Changing a nanobody against a PqqD family protein

The target is a bacterial PqqD family protein: MNASTGQLDIKFEKNPSVVTRKVAGETILVPITKSIGNEPCLYTLDDTATFLWERLDGQRTGRDLVNELALSYEVGQEQAVTDVQAFLEQLKSVELVRSL

The starting binder is a nanobody: QVQLQESGGGLVQAGGSLRLSCAASGRTSGINVMAWFRQTPGKEREFVAAITLGGGIKLYADSVKGRLTISRGNAKNTVSLQMNVLKPDDTAVYYCAANHGVNFRNYEYWGQGTQVTVSS

Both chains are numbered sequentially, without antibody numbering. The target's site includes a strand from Cys41 to Leu45, the neighbouring loop residues Glu39, Pro40 and Asp46, and a helical face from Ala86 to Val94. The binder's CDR2 and adjoining framework pair with the strand through backbone hydrogen bonds, while CDR3 lies against the helix.

All structures and outcomes here are unverified predictions from a structural model. Each design changes the template, meaning the best binder so far, and is compared with it.

Problem: Give a verdict on G56S: is predicted binding tighter, looser or the same?

Solution: Tighter. In CDR2, Ser56 keeps the backbone hydrogen bond that glycine makes with target Asp46. No new contact explains the gain, though serine may steady the loop by being less flexible. G56S joins the template.

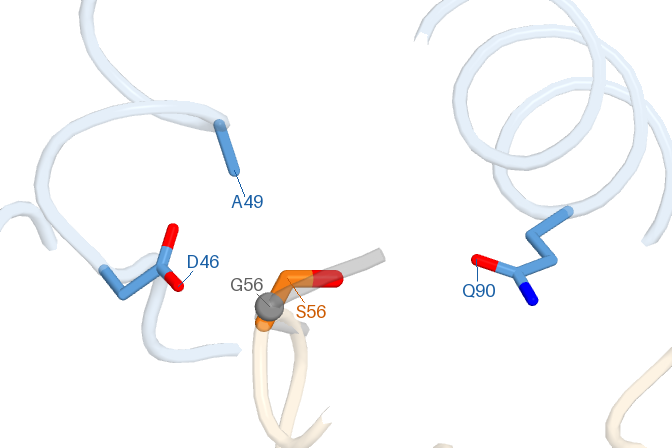
G56S near target Asp46, Ala49 and Gln90, with the old side chain gray, the new one orange and target residues blue. In every panel, a dashed line is a polar contact in that particular model; the text counts only contacts that most of the models share.

Problem: Does the I57F variant show enhanced predicted affinity over the template?

Solution: No, greatly diminished. Binder Ile57, in CDR2, packs against target Leu45, Gln90 and Leu91. Phenylalanine keeps both leucines and reaches Tyr43 and Leu96, but leaves Gln90, and binder Arg105 loses its hydrogen bond to the target's Ser35 backbone. The ring probably fits poorly between strand and helix.

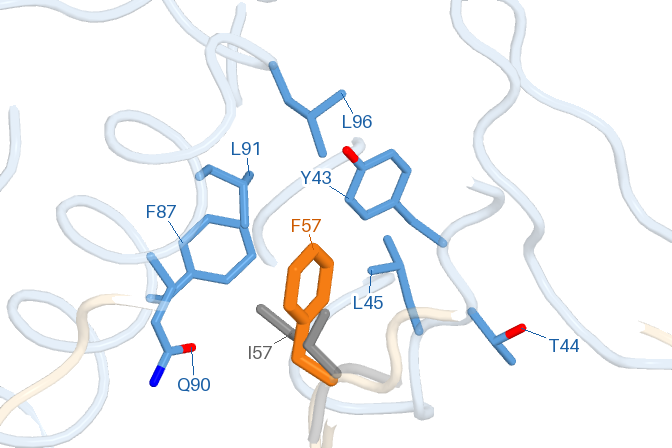
I57F with target Tyr43, Leu45, Gln90, Leu91 and Leu96.

Problem: Are S56D and K58N together predicted to make a better binder?

Solution: No, a far worse one. In the template these CDR2 positions make backbone hydrogen bonds with target Asp46 and Thr44, respectively, but the variant has no reliable placement. The new aspartate may repel Asp46, although the two changes cannot be judged separately.

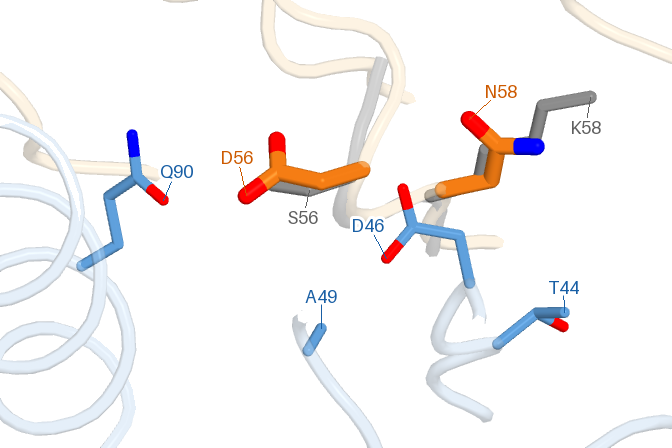
S56D and K58N near target Thr44 and Asp46.

Problem: Describe the predicted binding consequence of N103W.

Solution: None. Binder Asn103, in CDR3, only grazes target Ser93. Tryptophan packs against that serine, while binder Thr52 loses contact with target Gln90. The position seems to have spare room but little to gain from filling it, and the template keeps asparagine.

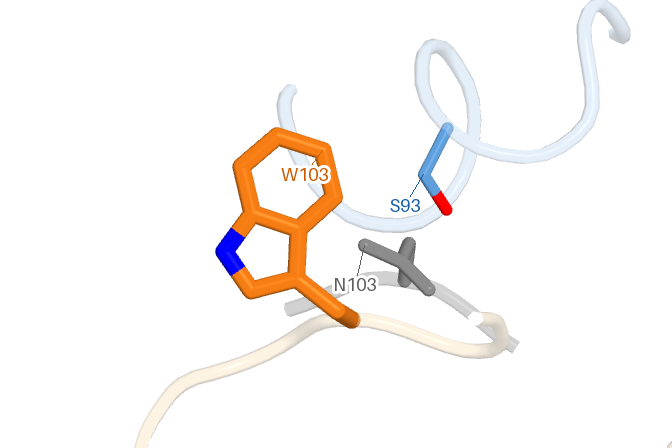
N103W beside target Ser93.

Problem: Going by the prediction, can I order I57S without worrying about losing binding?

Solution: No, binding likely drops sharply. The model cannot settle on a bound arrangement. Serine is small and polar, so it presumably cannot replace isoleucine's hydrophobic packing against target Leu45 and Leu91.

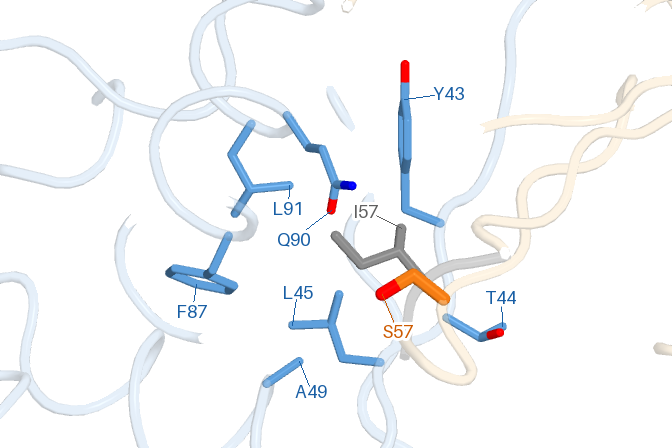
I57S laid onto the template's pose, near target Leu45, Gln90 and Leu91.

Problem: What is the verdict on F104Y: tighter, looser or the same predicted binding?

Solution: Much looser. Binder Phe104, in CDR3, rests on target Val94, whereas the tyrosine variant finds no convincing pose. The only addition is a hydroxyl, which may be costly to place against this nonpolar patch.

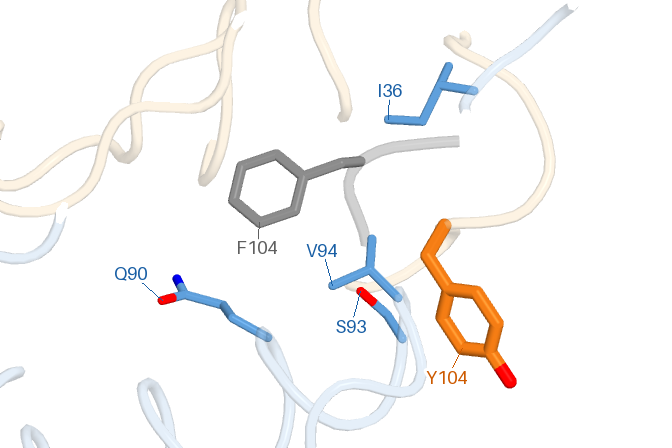
F104Y laid onto the template's pose, near target Ile36, Gln90 and Val94.

Problem: Do L59D and N103E together enhance predicted affinity?

Solution: No, it is greatly diminished, and the binder's placement becomes uncertain. In the template, CDR2's Leu59 packs on target Ile36 and Tyr43, and Asn103 brushes target Ser93. Two added acids plausibly suit a site bearing Glu39 and Glu89 poorly, but neither is tested alone.

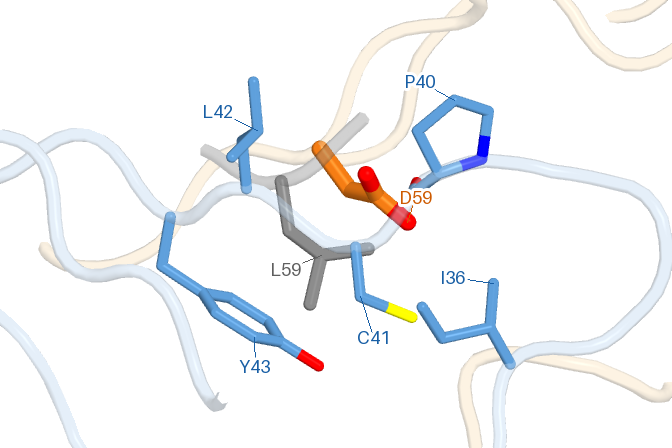
L59D near target Ile36, Cys41 and Tyr43.

Problem: Are G55L and L59Y together expected to make a better binder?

Solution: No, a worse one. In CDR2, Gly55 hardly meets target Asp46, while leucine reaches target Thr48, Leu52, Asp83 and Phe87. Binder Tyr59 keeps target Tyr43 but trades Ile36 for Val94. Binder Phe47 also loses target Ile36, and binder Arg105 its bond to target Ser35. The new packing apparently fails to compensate, and either change could be responsible.

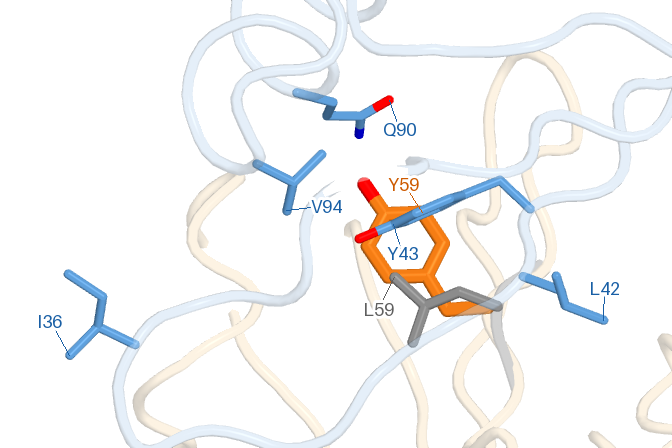
L59Y near target Ile36, Tyr43 and Val94.

Problem: What is the predicted binding consequence of S56F?

Solution: Decline. Phenylalanine packs on target Thr48 and Asp83, but serine's backbone bond to Asp46 is gone. Binder Ile57 also leaves target Leu45 and Leu91 for Ala49 and Phe87. The ring seems to pull CDR2 out of its seat.

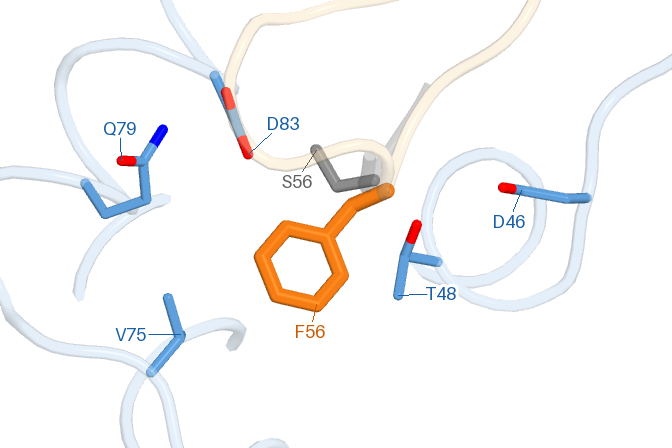
S56F near target Asp46, Thr48 and Asp83, with the old binder laid onto the new pose.

Problem: Can I order I57Q and expect to keep binding?

Solution: No, predicted binding drops steeply, and no dependable pose emerges. Glutamine is nearer isoleucine's size than serine is, but its amide would face target Leu45 and Leu91. This suggests that the position needs hydrophobic character as well as volume.

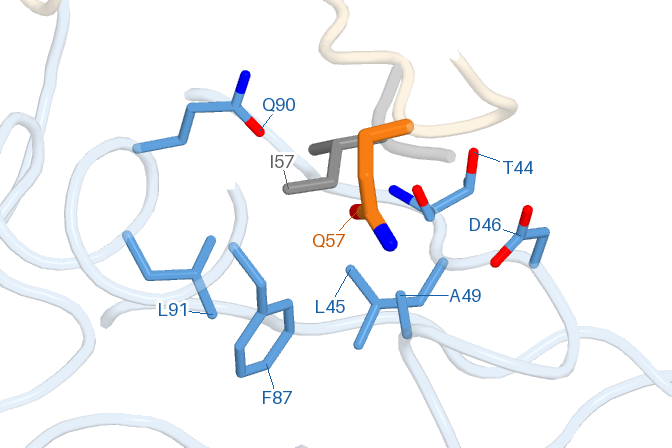
I57Q laid onto the template's pose, near target Leu45, Phe87 and Leu91.

Problem: Give a verdict on G55T: is modelled binding tighter, looser or the same?

Solution: Looser. Threonine packs on target Thr48, where glycine only skims Asp46, and binder Ser56 gains contact with Asp46. However, binder Arg105 loses its bond to target Ser35. These contacts do not clearly explain the decline.

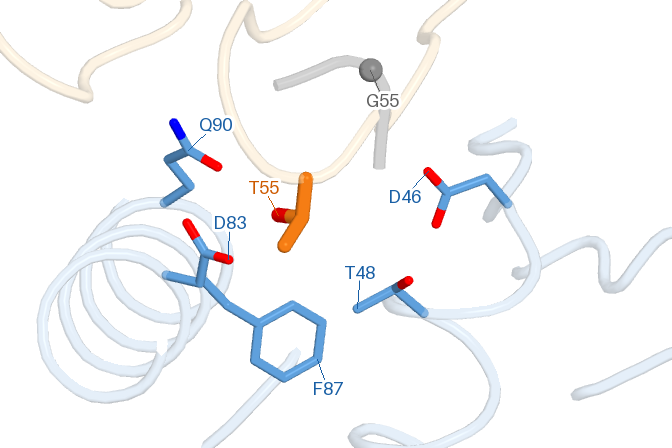
G55T near target Asp46 and Thr48, with the old binder laid onto the new pose.

Problem: Does the L59K variant show enhanced predicted affinity over the template?

Solution: Yes, enhanced. Lysine keeps leucine's packing on target Tyr43 and exchanges Ile36 for Cys41. Binder Asp62 gains packing and a hydrogen bond with target Cys41, while binder Phe47 loses target Ile36 and Cys41. Binder Glu46 also no longer sits close to the like charge of target Glu39. Lysine probably suits this spot by combining a greasy stem with a positive tip near an acidic loop. L59K joins the template.

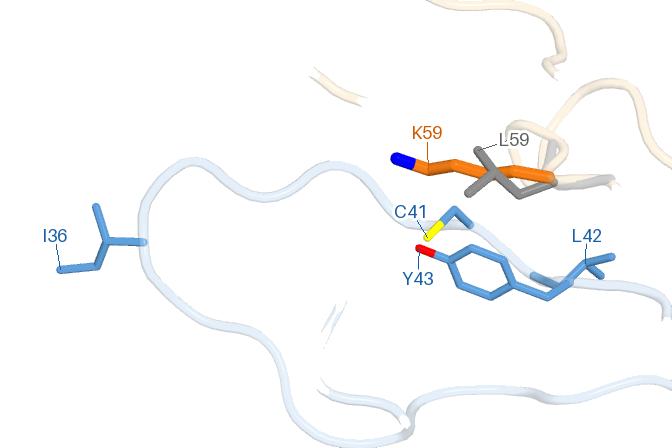
L59K near target Ile36, Cys41 and Tyr43.

Problem: Are L53W and V102H together predicted to make a better binder?

Solution: Yes, they are. Position 53, in CDR2, has no lasting target contact before or after. In CDR3, His102 keeps valine's packing on target Glu89 and Gln90, adds Ala86 and hydrogen bonds to Gln90. Binder Asp62 loses its bond to target Cys41, and binder Lys65 its salt bridge to target Glu26. Wider coverage of the helix may help, but neither change can take the credit alone. Both join the template.

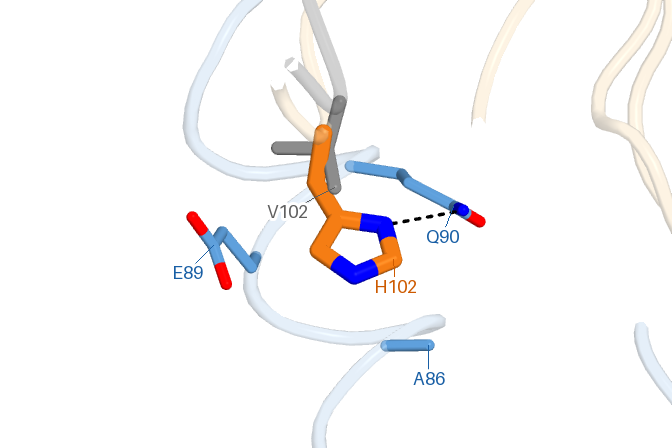
V102H against target Ala86, Glu89 and Gln90.

Problem: Describe the predicted binding consequence of H102Q.

Solution: None. Like histidine, glutamine packs on target Ala86, Glu89 and Gln90 and hydrogen bonds to Gln90, so the ring appears dispensable. The template keeps histidine.

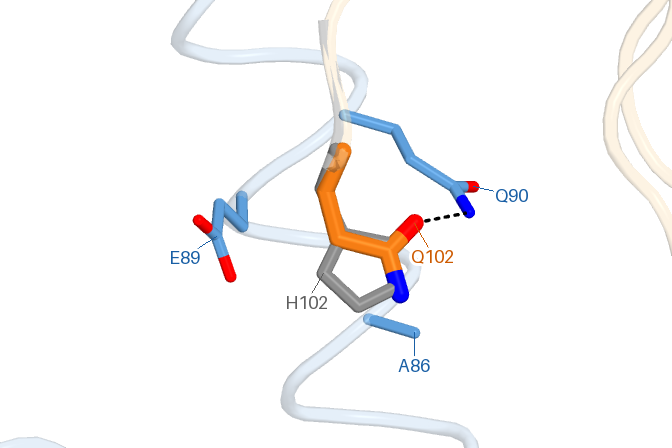
H102Q against target Ala86, Glu89 and Gln90.

Problem: Can I order S56R with F104Y and expect to keep binding?

Solution: No, binding is predicted to drop. Binder Arg56 keeps the backbone bond to target Asp46, adding a salt bridge to it and a hydrogen bond to Thr48. Binder Tyr104 holds target Val94 but loses Gln90. Binder His102 trades its bond to target Gln90 for one to Ser93, which binder Arg105 lets go. Tyrosine is a suspect, having hurt an earlier template, but arginine's own effect is unknown.

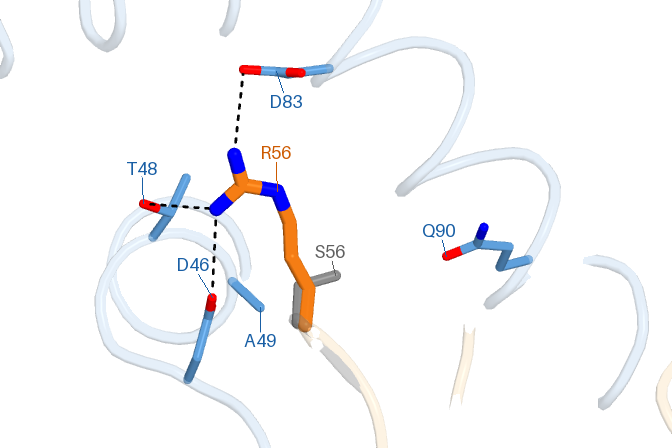
S56R near target Asp46, Thr48 and Asp83.

Problem: What is the verdict on S56R with F104R: tighter, looser or the same predicted binding?

Solution: Much looser. Binder Arg56 now forms salt bridges with target Asp46 and Asp83, but binder Arg104 abandons Gln90 and Val94 for Ser93. Binder His102 loses target Ala86 and its bond to Gln90, and binder Lys59 loses a salt bridge it makes with target Glu39 in this template. The previous design also carries Arg56, so the steeper fall points to position 104, where a charge probably suits Val94 poorly.

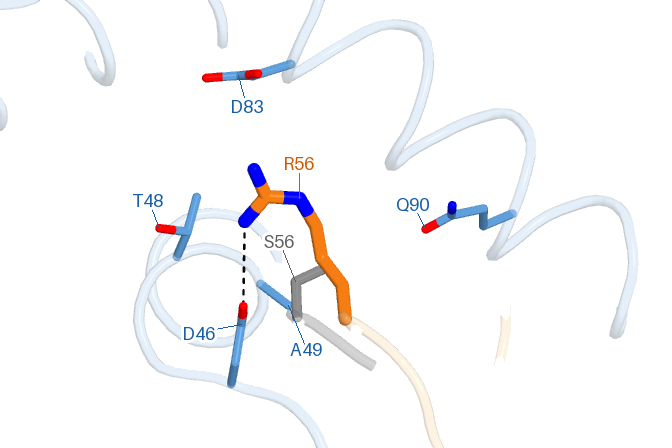
S56R beside target Asp46, Thr48 and Asp83.

Problem: Does the G55Y variant show enhanced predicted affinity over the template?

Solution: No, comparable. Where glycine scarcely reaches the target, tyrosine packs on its Thr48, Ala49, Leu52, Leu69 and Asp83 and hydrogen bonds to Asp83. The added contacts may merely repay the cost of replacing a flexible glycine. Size alone therefore cannot explain the earlier losses here. The template keeps glycine.

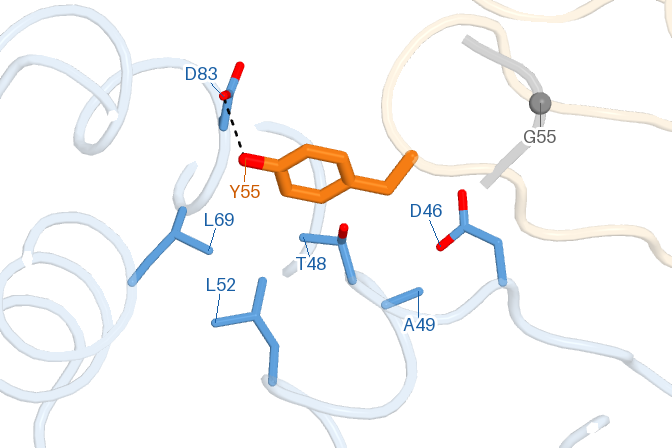
G55Y near target Thr48, Leu52, Leu69 and Asp83, with the old binder laid onto the new pose.

Problem: Is H102L predicted to make this a better binder?

Solution: No, it is about the same. Leucine keeps target Ala86 and Glu89 but gives up Gln90, and binder Lys59 loses its salt bridge to target Glu39. Neither polar contact seems essential. The template keeps histidine.

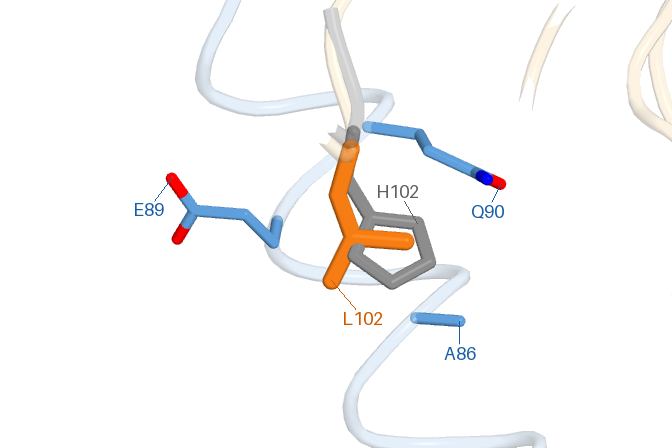
H102L against target Ala86, Glu89 and Gln90.

Problem: What is the predicted binding consequence of I57W?

Solution: Decline, and a large one. Tryptophan keeps isoleucine's contacts with target Leu45, Gln90 and Leu91, adds Tyr43 and Leu96, and hydrogen bonds to Gln90. Yet binder Thr52 loses its packing on Gln90, and binder His102 its bond to it. As with phenylalanine, bulk probably disturbs the surrounding fit.

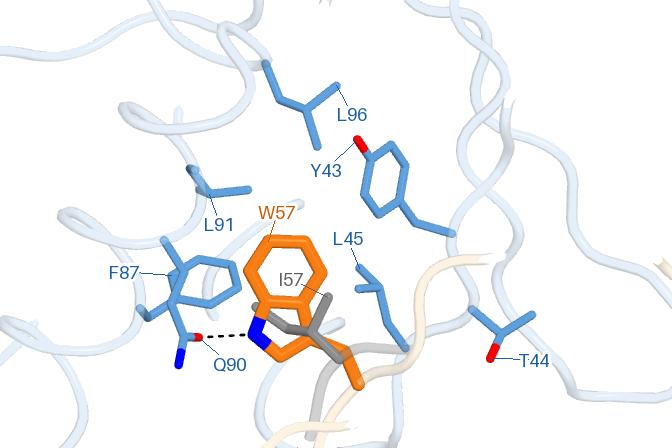
I57W with target Tyr43, Leu45, Gln90, Leu91 and Leu96.

The best design carries L53W, G56S, L59K and V102H. It has a confidently modelled interface and is predicted to bind far better than the start: QVQLQESGGGLVQAGGSLRLSCAASGRTSGINVMAWFRQTPGKEREFVAAITWGGSIKKYADSVKGRLTISRGNAKNTVSLQMNVLKPDDTAVYYCAANHGHNFRNYEYWGQGTQVTVSS

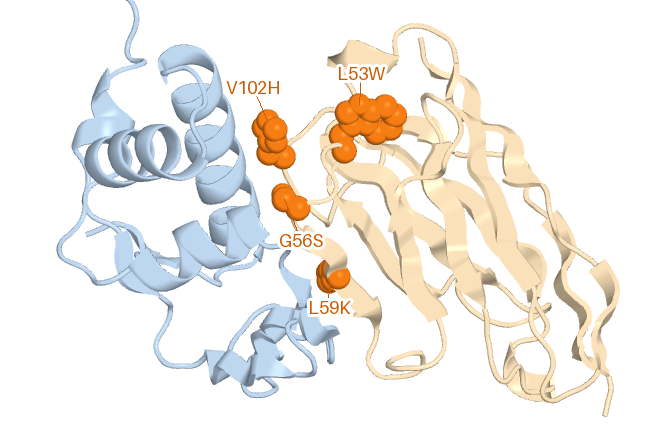
The whole final complex, with the target pale blue, the binder pale orange and side chains that differ from the start as orange spheres.

For this target, the predictions favor keeping the backbone pairing of binder Ser56, Lys58, Tyr60 and Asp62 with target Asp46, Thr44, Leu42 and Pro40, respectively. Two hydrophobic binder residues appear to anchor the interface: a medium-sized, branched Ile57 against target Leu45 and Leu91, and Phe104 against target Val94. The predictions also favor a small serine at binder position 56 and lysine at 59, near target Tyr43 and Glu39. Position 102 accepts histidine, glutamine or leucine along the helix, and 103 tolerates tryptophan.

The predictions argue against aromatic or polar replacements at 57, a hydroxyl or positive charge at 104, phenylalanine at 56 and threonine at 55. Added acids fare badly too, though only in paired changes. Extra contacts alone are a poor guide, especially when they come at the expense of existing ones.